Student: The target is inosine-5-monophosphate dehydrogenase from Thermococci, with this sequence: MAGISVGQIVKRKAIIVKPDDTVHKVAKILARNRVGSAVVVENDEIVGVVTDRDILDKVVAKGKDPKKVKVRDIMTQNPVTIEDDYSISDAIDRMMEKGIRRLLVTRLGRPIGFVTAADLLAALNSMNSEEEEETIEETDVYGICELCGQYGPLYRVYIEGEEKWVCEACKDSLNL

The starting design is a 66-residue minibinder: SLVDDLKRLADEFIANGAQEEDMELFIQEMEDIAERYRSDGKLTFSEEEVEKLYRLFFMMVFEPNN

Modelled complex:
Amino acid sequence: MAGISVGQIVKRKAIIVKPDDTVHKVAKILARNRVGSAVVVENDEIVGVVTDRDILDKVVAKGKDPKKVKVRDIMTQNPVTIEDDYSISDAIDRMMEKGIRRLLVTRLGRPIGFVTAADLLAALNSMNSEEEEETIEETDVYGICELCGQYGPLYRVYIEGEEKWVCEACKDSLNL
Amino acid sequence: SLVDDLKRLADEFIANGAQEEDMELFIQEMEDIAERYRSDGKLTFSEEEVEKLYRLFFMMVFEPNN
Repeated sequence: MAGISVGQIVKRKAIIVKPDDTVHKVAKILARNRVGSAVVVENDEIVGVVTDRDILDKVVAKGKDPKKVKVRDIMTQNPVTIEDDYSISDAIDRMMEKGIRRLLVTRLGRPIGFVTAADLLAALNSMNSEEEEETIEETDVYGICELCGQYGPLYRVYIEGEEKWVCEACKDSLNL
Repeated sequence: SLVDDLKRLADEFIANGAQEEDMELFIQEMEDIAERYRSDGKLTFSEEEVEKLYRLFFMMVFEPNN
């Protein structure tokens, strides 16, 4: 948990918009890029976050004209952030402390993307799955060992940068 | 894996419309799952990390989506 940084898992797409942009413009950008959130920046400072949920709830469901509503009027101000060098464990702590499922990831104060609780769980699952598989390699490649000539299951190894296919016994004797 | 099993449990509670009265049961079932991993010698997380997993899944099932 503590060995992986948020920066290693963040999806590096921060859509940046301005507070005076219309909701219509932002909705088109979100749809085109297939993302649910944009970071609102003014004078090089993060001032808010606007989501497809905000647009649905605060504009469309209210019957408002998206061409006349500004992002600043519906955005969430002072979004919770985390620098990209913090650990997944730190991110979980911050989500729990603030009661939220999403953090805006920053690098030196600049937005680089979002990380969600689902993203954190997916990263933990990948790490945990690797640990649960043991160290035994499995292969469905069969053939003649390039070192000893015996037929059987083969393992890919690299000898002096050259790919070889060898049996388990030869693989073990190479100390790999 | 522990994370997969906890996720399946959380998804079941969400699908069934978990309410406040289900909180104690959910916590107990998460503890039961982790204990199986612990007793089988397959627990790869520290107890502090397990507690963080519990709290994250609890938040996902019972707290507002923010």

What is the site like?

Tutor: The target's helices offer a hydrophobic patch that includes Ile92, Met95, Met96, Ala117, Leu120, Leu121 and Leu124. Nearby are its polar Ser89, Asp93, Asn125 and Asn128, and a loop carrying Gly99, Ile100 and Arg101. Every structure and outcome here is computed, with nothing measured in a lab. Each candidate is built on and compared with the reference, the best design so far. Initially that is the starting design, which has no reliable placement on the target.

Student: Does Leu56Tyr, in the binder's third helix, compromise recognition of the target?

Tutor: Yes, predicted recognition is compromised. Tyrosine is bulkier and more polar than leucine, but neither design is placed reliably, so contacts cannot explain the loss. Leu56 stays.

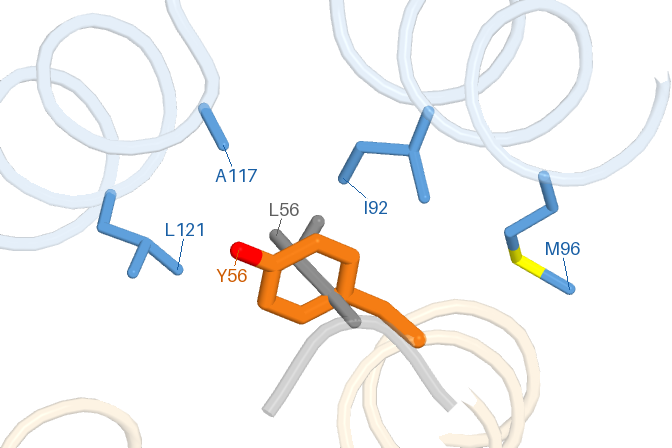
Leu56Tyr is shown with the old side chain gray, the new one orange, and target Ile92, Met96, Ala117 and Leu121 blue. Each close-up shows one of several predicted models, with close polar atoms joined by dashes; the description keeps to bonds found in a majority of the models.

Student: Is the candidate with Val3Thr in the first helix and Glu49Val in the third predicted to be the better binder?

Tutor: No, it is predicted worse and is dropped. One substitution adds a hydroxyl and the other removes a charge, but without a trustworthy pose neither can be singled out.

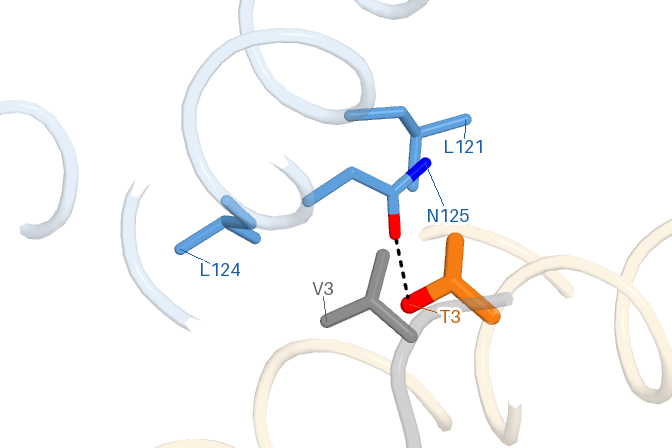
Val3Thr is shown with target Leu121, Leu124 and Asn125.

Student: Are the loop substitutions Ser1Arg and Asn65Asp together a gain, a loss or neutral for binding?

Tutor: Neutral, by prediction. They add opposite charges at the two ends of the binder, whose position remains uncertain. The reference stands.

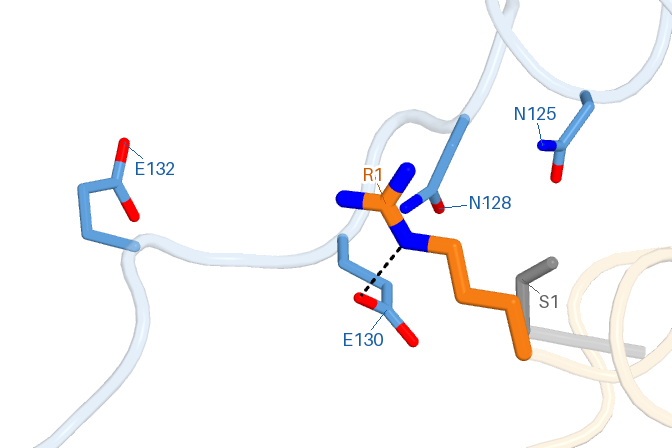
Ser1Arg is shown with target Asn125, Asn128, Glu130 and Glu132.

Student: Is binding impaired by Asp4Lys?

Tutor: No, predicted binding is about the same. Reversing this charge in the first helix leaves the docking unresolved, and the substitution is not kept.

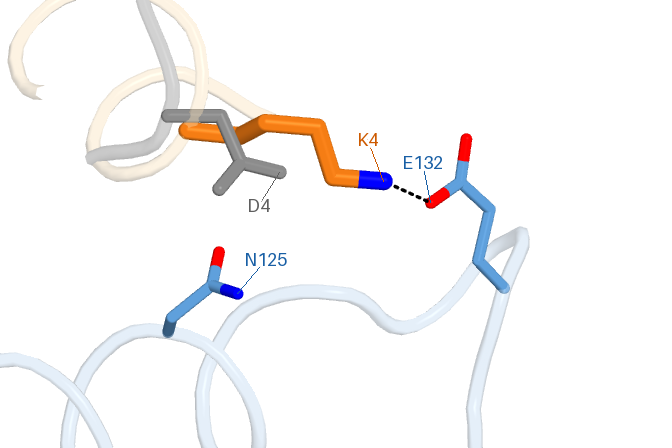
Asp4Lys is shown with target Asn125 and Glu132.

Student: Do Ser1Gln, Lys52Arg and Met60Thr together compromise recognition?

Tutor: Yes, modelled recognition suffers, so none is kept. Besides altering the binder's tip, they preserve one positive charge in the third helix and swap its flexible methionine for a short, polar residue less suited to helices. That swap could matter, but there are no dependable contacts to show it.

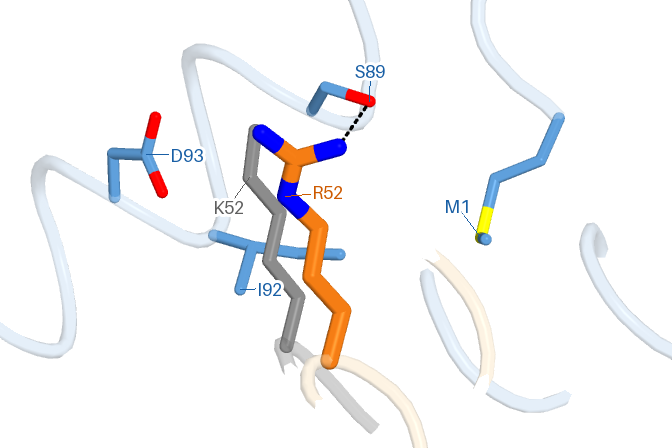
Lys52Arg is shown with target Met1, Ser89, Ile92 and Asp93.

Student: Is the Leu2Val candidate predicted to bind better?

Tutor: No, it is predicted comparable. Shortening this hydrophobic side chain in the first helix yields no settled pose, and the reference is unchanged.

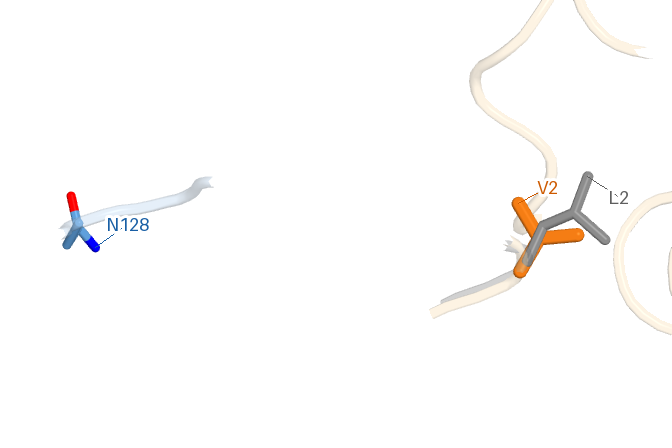
Leu2Val is shown with target Asn128.

Student: How would you label Asn65Asp alone: gain, loss or neutral?

Tutor: Neutral in the prediction, as it is alongside Ser1Arg. With a negative charge in this loop the placement is still uncertain, and the starting design remains the reference.

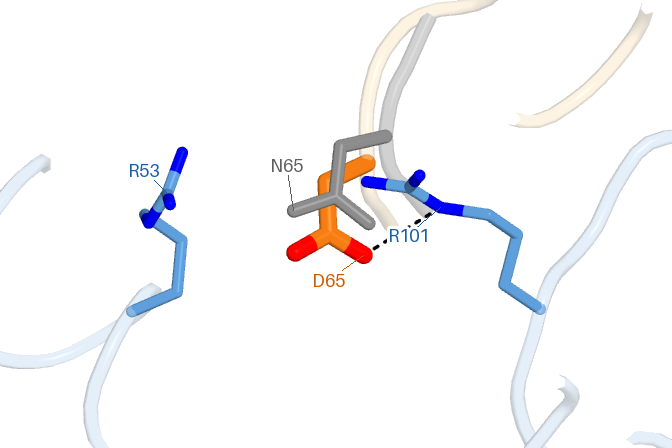
Asn65Asp is shown with target Arg53 and Arg101.

Student: Is binding impaired by Met59Ile, in the third helix?

Tutor: Not at all; predicted binding is greatly enhanced, and this candidate becomes the reference. The binder now has a well-defined pose, with Ile59 nestled against target Met95, Met96, Arg101 and Ala117. As the only substitution, it earns the credit. Both side chains are hydrophobic, so shape is the likely reason: isoleucine is shorter, branches near the backbone and has less flexibility to lose on binding.

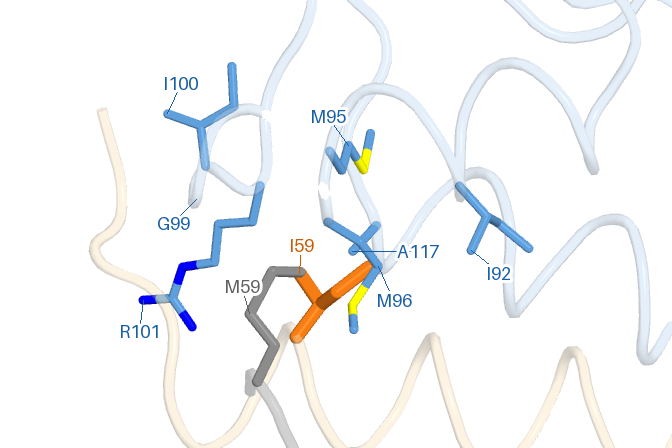
Met59Ile is shown with target residues including Met95, Met96, Arg101 and Ala117.

Student: Does Leu56Phe, with Glu63Met in the loop after the third helix, compromise recognition?

Tutor: Yes, severely in the prediction, and both are dropped. In the reference, binder Leu56 lies against target Ile92, Ala117, Leu120 and Leu121, while binder Glu63 meets target Gly99 and Ile100. The candidate no longer docks convincingly. An aromatic ring may be too bulky at position 56, which would also fit the tyrosine result, though Glu63Met could contribute.

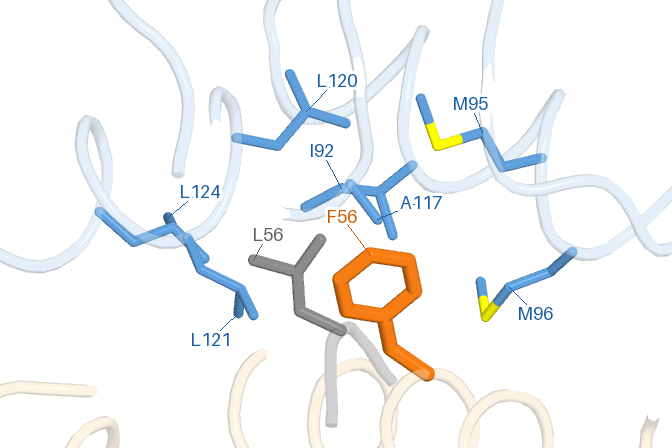
Leu56Phe is shown with target residues including Ile92, Ala117, Leu120 and Leu121.

Student: Is a candidate with Phe45Ser, Leu56Lys and Glu63Lys predicted to be the better binder?

Tutor: No, it is predicted worse, so the reference holds. The binder sits differently. Its loop residue 45 loses contact with target Asn128, and residue 63 moves from the target's loop to Met96. Binder Lys56 still touches target Ile92, and forms a hydrogen bond to Ser89 and a salt bridge with Asp93, but gives up Ala117, Leu120 and Leu121. The new polar bonds may not repay the lost packing, although the substitutions cannot be separated.

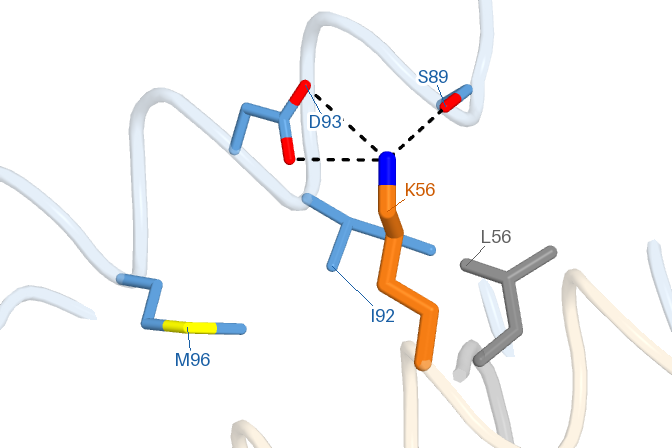
Leu56Lys is shown with target Ser89, Ile92, Asp93 and Met96, the old binder laid onto the new pose.

Student: Gain, loss or neutral for Met60Gln with Asn66Gln?

Tutor: A predicted loss, and neither is kept. Binder Met60 covers target Ala117, Ala118 and Leu121. Glutamine retains the backbone hydrogen bond to target Arg101 and the Leu121 contact, but leaves both alanines, which plausibly suit a nonpolar partner better. At the binder's end, Gln66 rests on target Ile100, which asparagine only grazes. Elsewhere, binder Lys52 gains target Leu124, while binder Thr44 loses its backbone hydrogen bond to target Asn128.

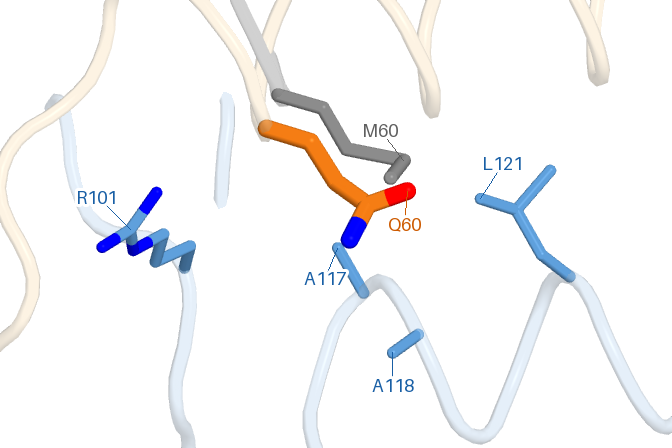
Met60Gln is shown with target Arg101, Ala117, Ala118 and Leu121.

Student: Is binding impaired by Lys52Met, Arg55Lys and Asn65Pro together?

Tutor: On the contrary, it is predicted to be much stronger, making this the reference. Binder Lys52 touches target Met1 and Ile92 and hydrogen-bonds to Ser89; methionine instead lies across Ser89, Ile92 and Leu124. One helical turn along, binder Lys55 keeps arginine's contact with target Ile92 and its salt bridge with Asp93, and adds Met96. Binder Pro65 leans on target Arg101, as asparagine does. Wider coverage of the hydrophobic patch may explain the gain, but the credit belongs to the group.

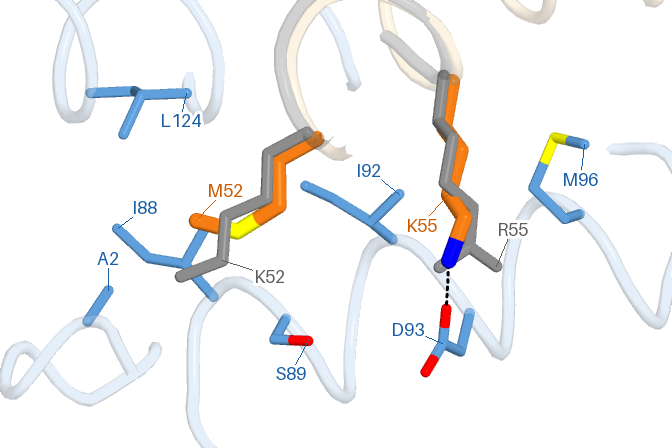
Lys52Met and Arg55Lys are shown with target residues including Ser89, Ile92, Asp93, Met96 and Leu124.

Student: Do Phe57Leu and Glu63Phe compromise recognition?

Tutor: No, predicted recognition improves, and both enter the reference. Binder residue 57, in the third helix, meets target Leu121 either way. Binder Phe63 keeps glutamate's contacts with target Gly99 and Ile100 and also reaches Met96, a good partner for an aromatic ring. Binder Val3 and Lys7 pick up target Leu121, while binder Glu49 loses target Leu124. The added nonpolar contact probably helps, though neither substitution appears alone.

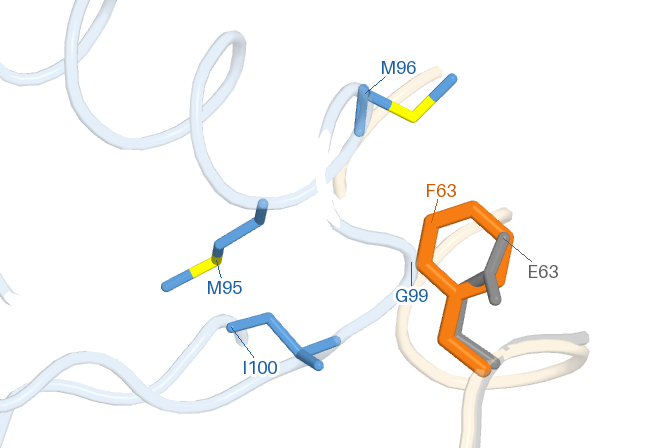
Glu63Phe is shown with target Met95, Met96, Gly99 and Ile100.

Student: Is the candidate with Lys7Arg and Asp11Glu expected to bind better?

Tutor: No, it is predicted comparable, and the reference stays. Both substitutions conserve charge in the first helix. Binder residue 7 still touches target Leu121, and residue 11 has no lasting contact with the target in either form.

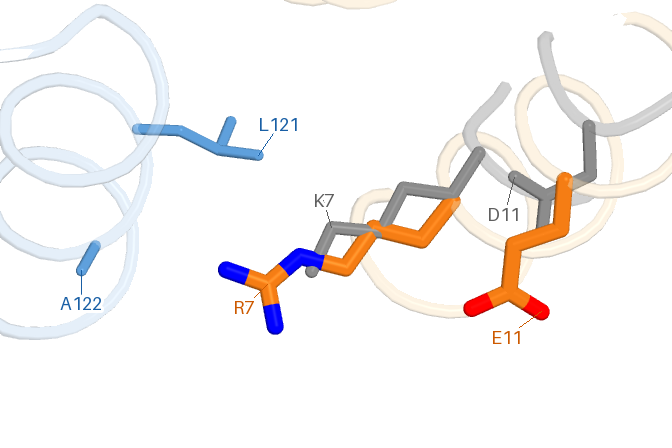
Lys7Arg and Asp11Glu are shown with target Leu121 and Ala122.

Student: Do Val3Leu, Ile59Leu and Pro64Asp amount to a gain, a loss or no change?

Tutor: A predicted loss, so they are set aside. Binder residue 3 keeps target Leu121 and Asn125. Binder Leu59 holds target Met95 and Met96 but loses Arg101 and Ala117. In the binder's loop, Pro64 brushes target Gly99, Ile100 and Arg101, and aspartate brushes only Arg101. Binder Lys7 and Leu57 also lose target Leu121, and binder Met60 trades packing against target Ala117 for Arg101. A preference for isoleucine's shape would fit both leucine and methionine at position 59, but the other substitutions may share the blame.

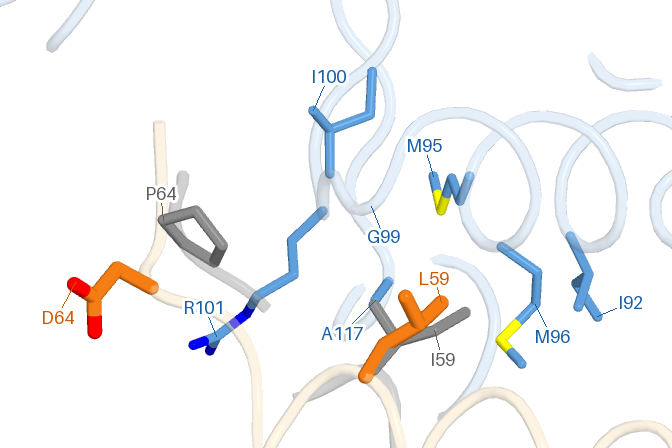
Ile59Leu and Pro64Asp are shown with target residues including Met95, Met96, Gly99, Ile100, Arg101 and Ala117.

Student: Which design ranks best overall?

Tutor: The one carrying Lys52Met, Arg55Lys, Phe57Leu, Met59Ile, Glu63Phe and Asn65Pro. It has a confidently modelled interface and is predicted to bind far better than the start. Its sequence is: SLVDDLKRLADEFIANGAQEEDMELFIQEMEDIAERYRSDGKLTFSEEEVEMLYKLLFIMVFFPPN

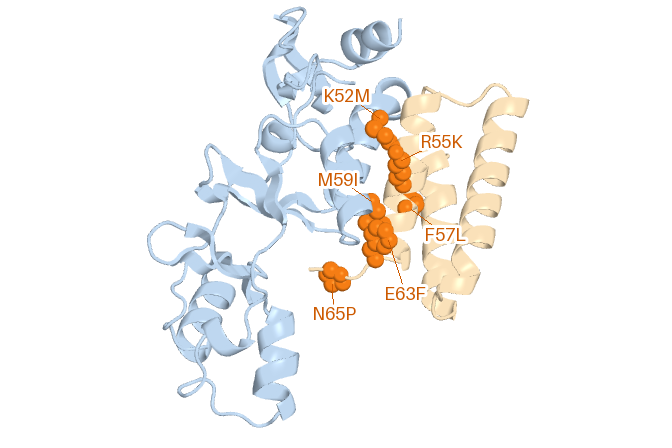
The final complex is shown with the target pale blue, the binder pale orange, and side chains that differ from the start as orange spheres.

Student: What does this target want from a binder?

Tutor: The predictions favor a third helix whose hydrophobic face closely fits the target's patch. The clearest case is isoleucine at binder position 59, against target Met95, Met96, Arg101 and Ala117. Leucine at 56 and methionine at 60 cover the surface around target Ala117 and Leu121, with the backbone at 60 bonding to target Arg101.

On the evidence of grouped substitutions, they also favor binder Met52 reaching target Leu124, Lys55 pairing with target Asp93, and Phe63 against target Met96 and the adjoining loop, accompanied by binder Leu57 and Pro65. At the edges, binder Val3 and Lys7 meet target Leu121, and binder Thr44 and Phe45 meet target Asn128.

The predictions argue against aromatic residues at binder position 56 and methionine at 59. Less directly, they disfavor lysine at 56, leucine at 59 and polar side chains at 60. The charge changes at positions 1, 4 and 65 do little for a binder that lacks a settled pose; well-shaped nonpolar side chains at the center appear to matter most.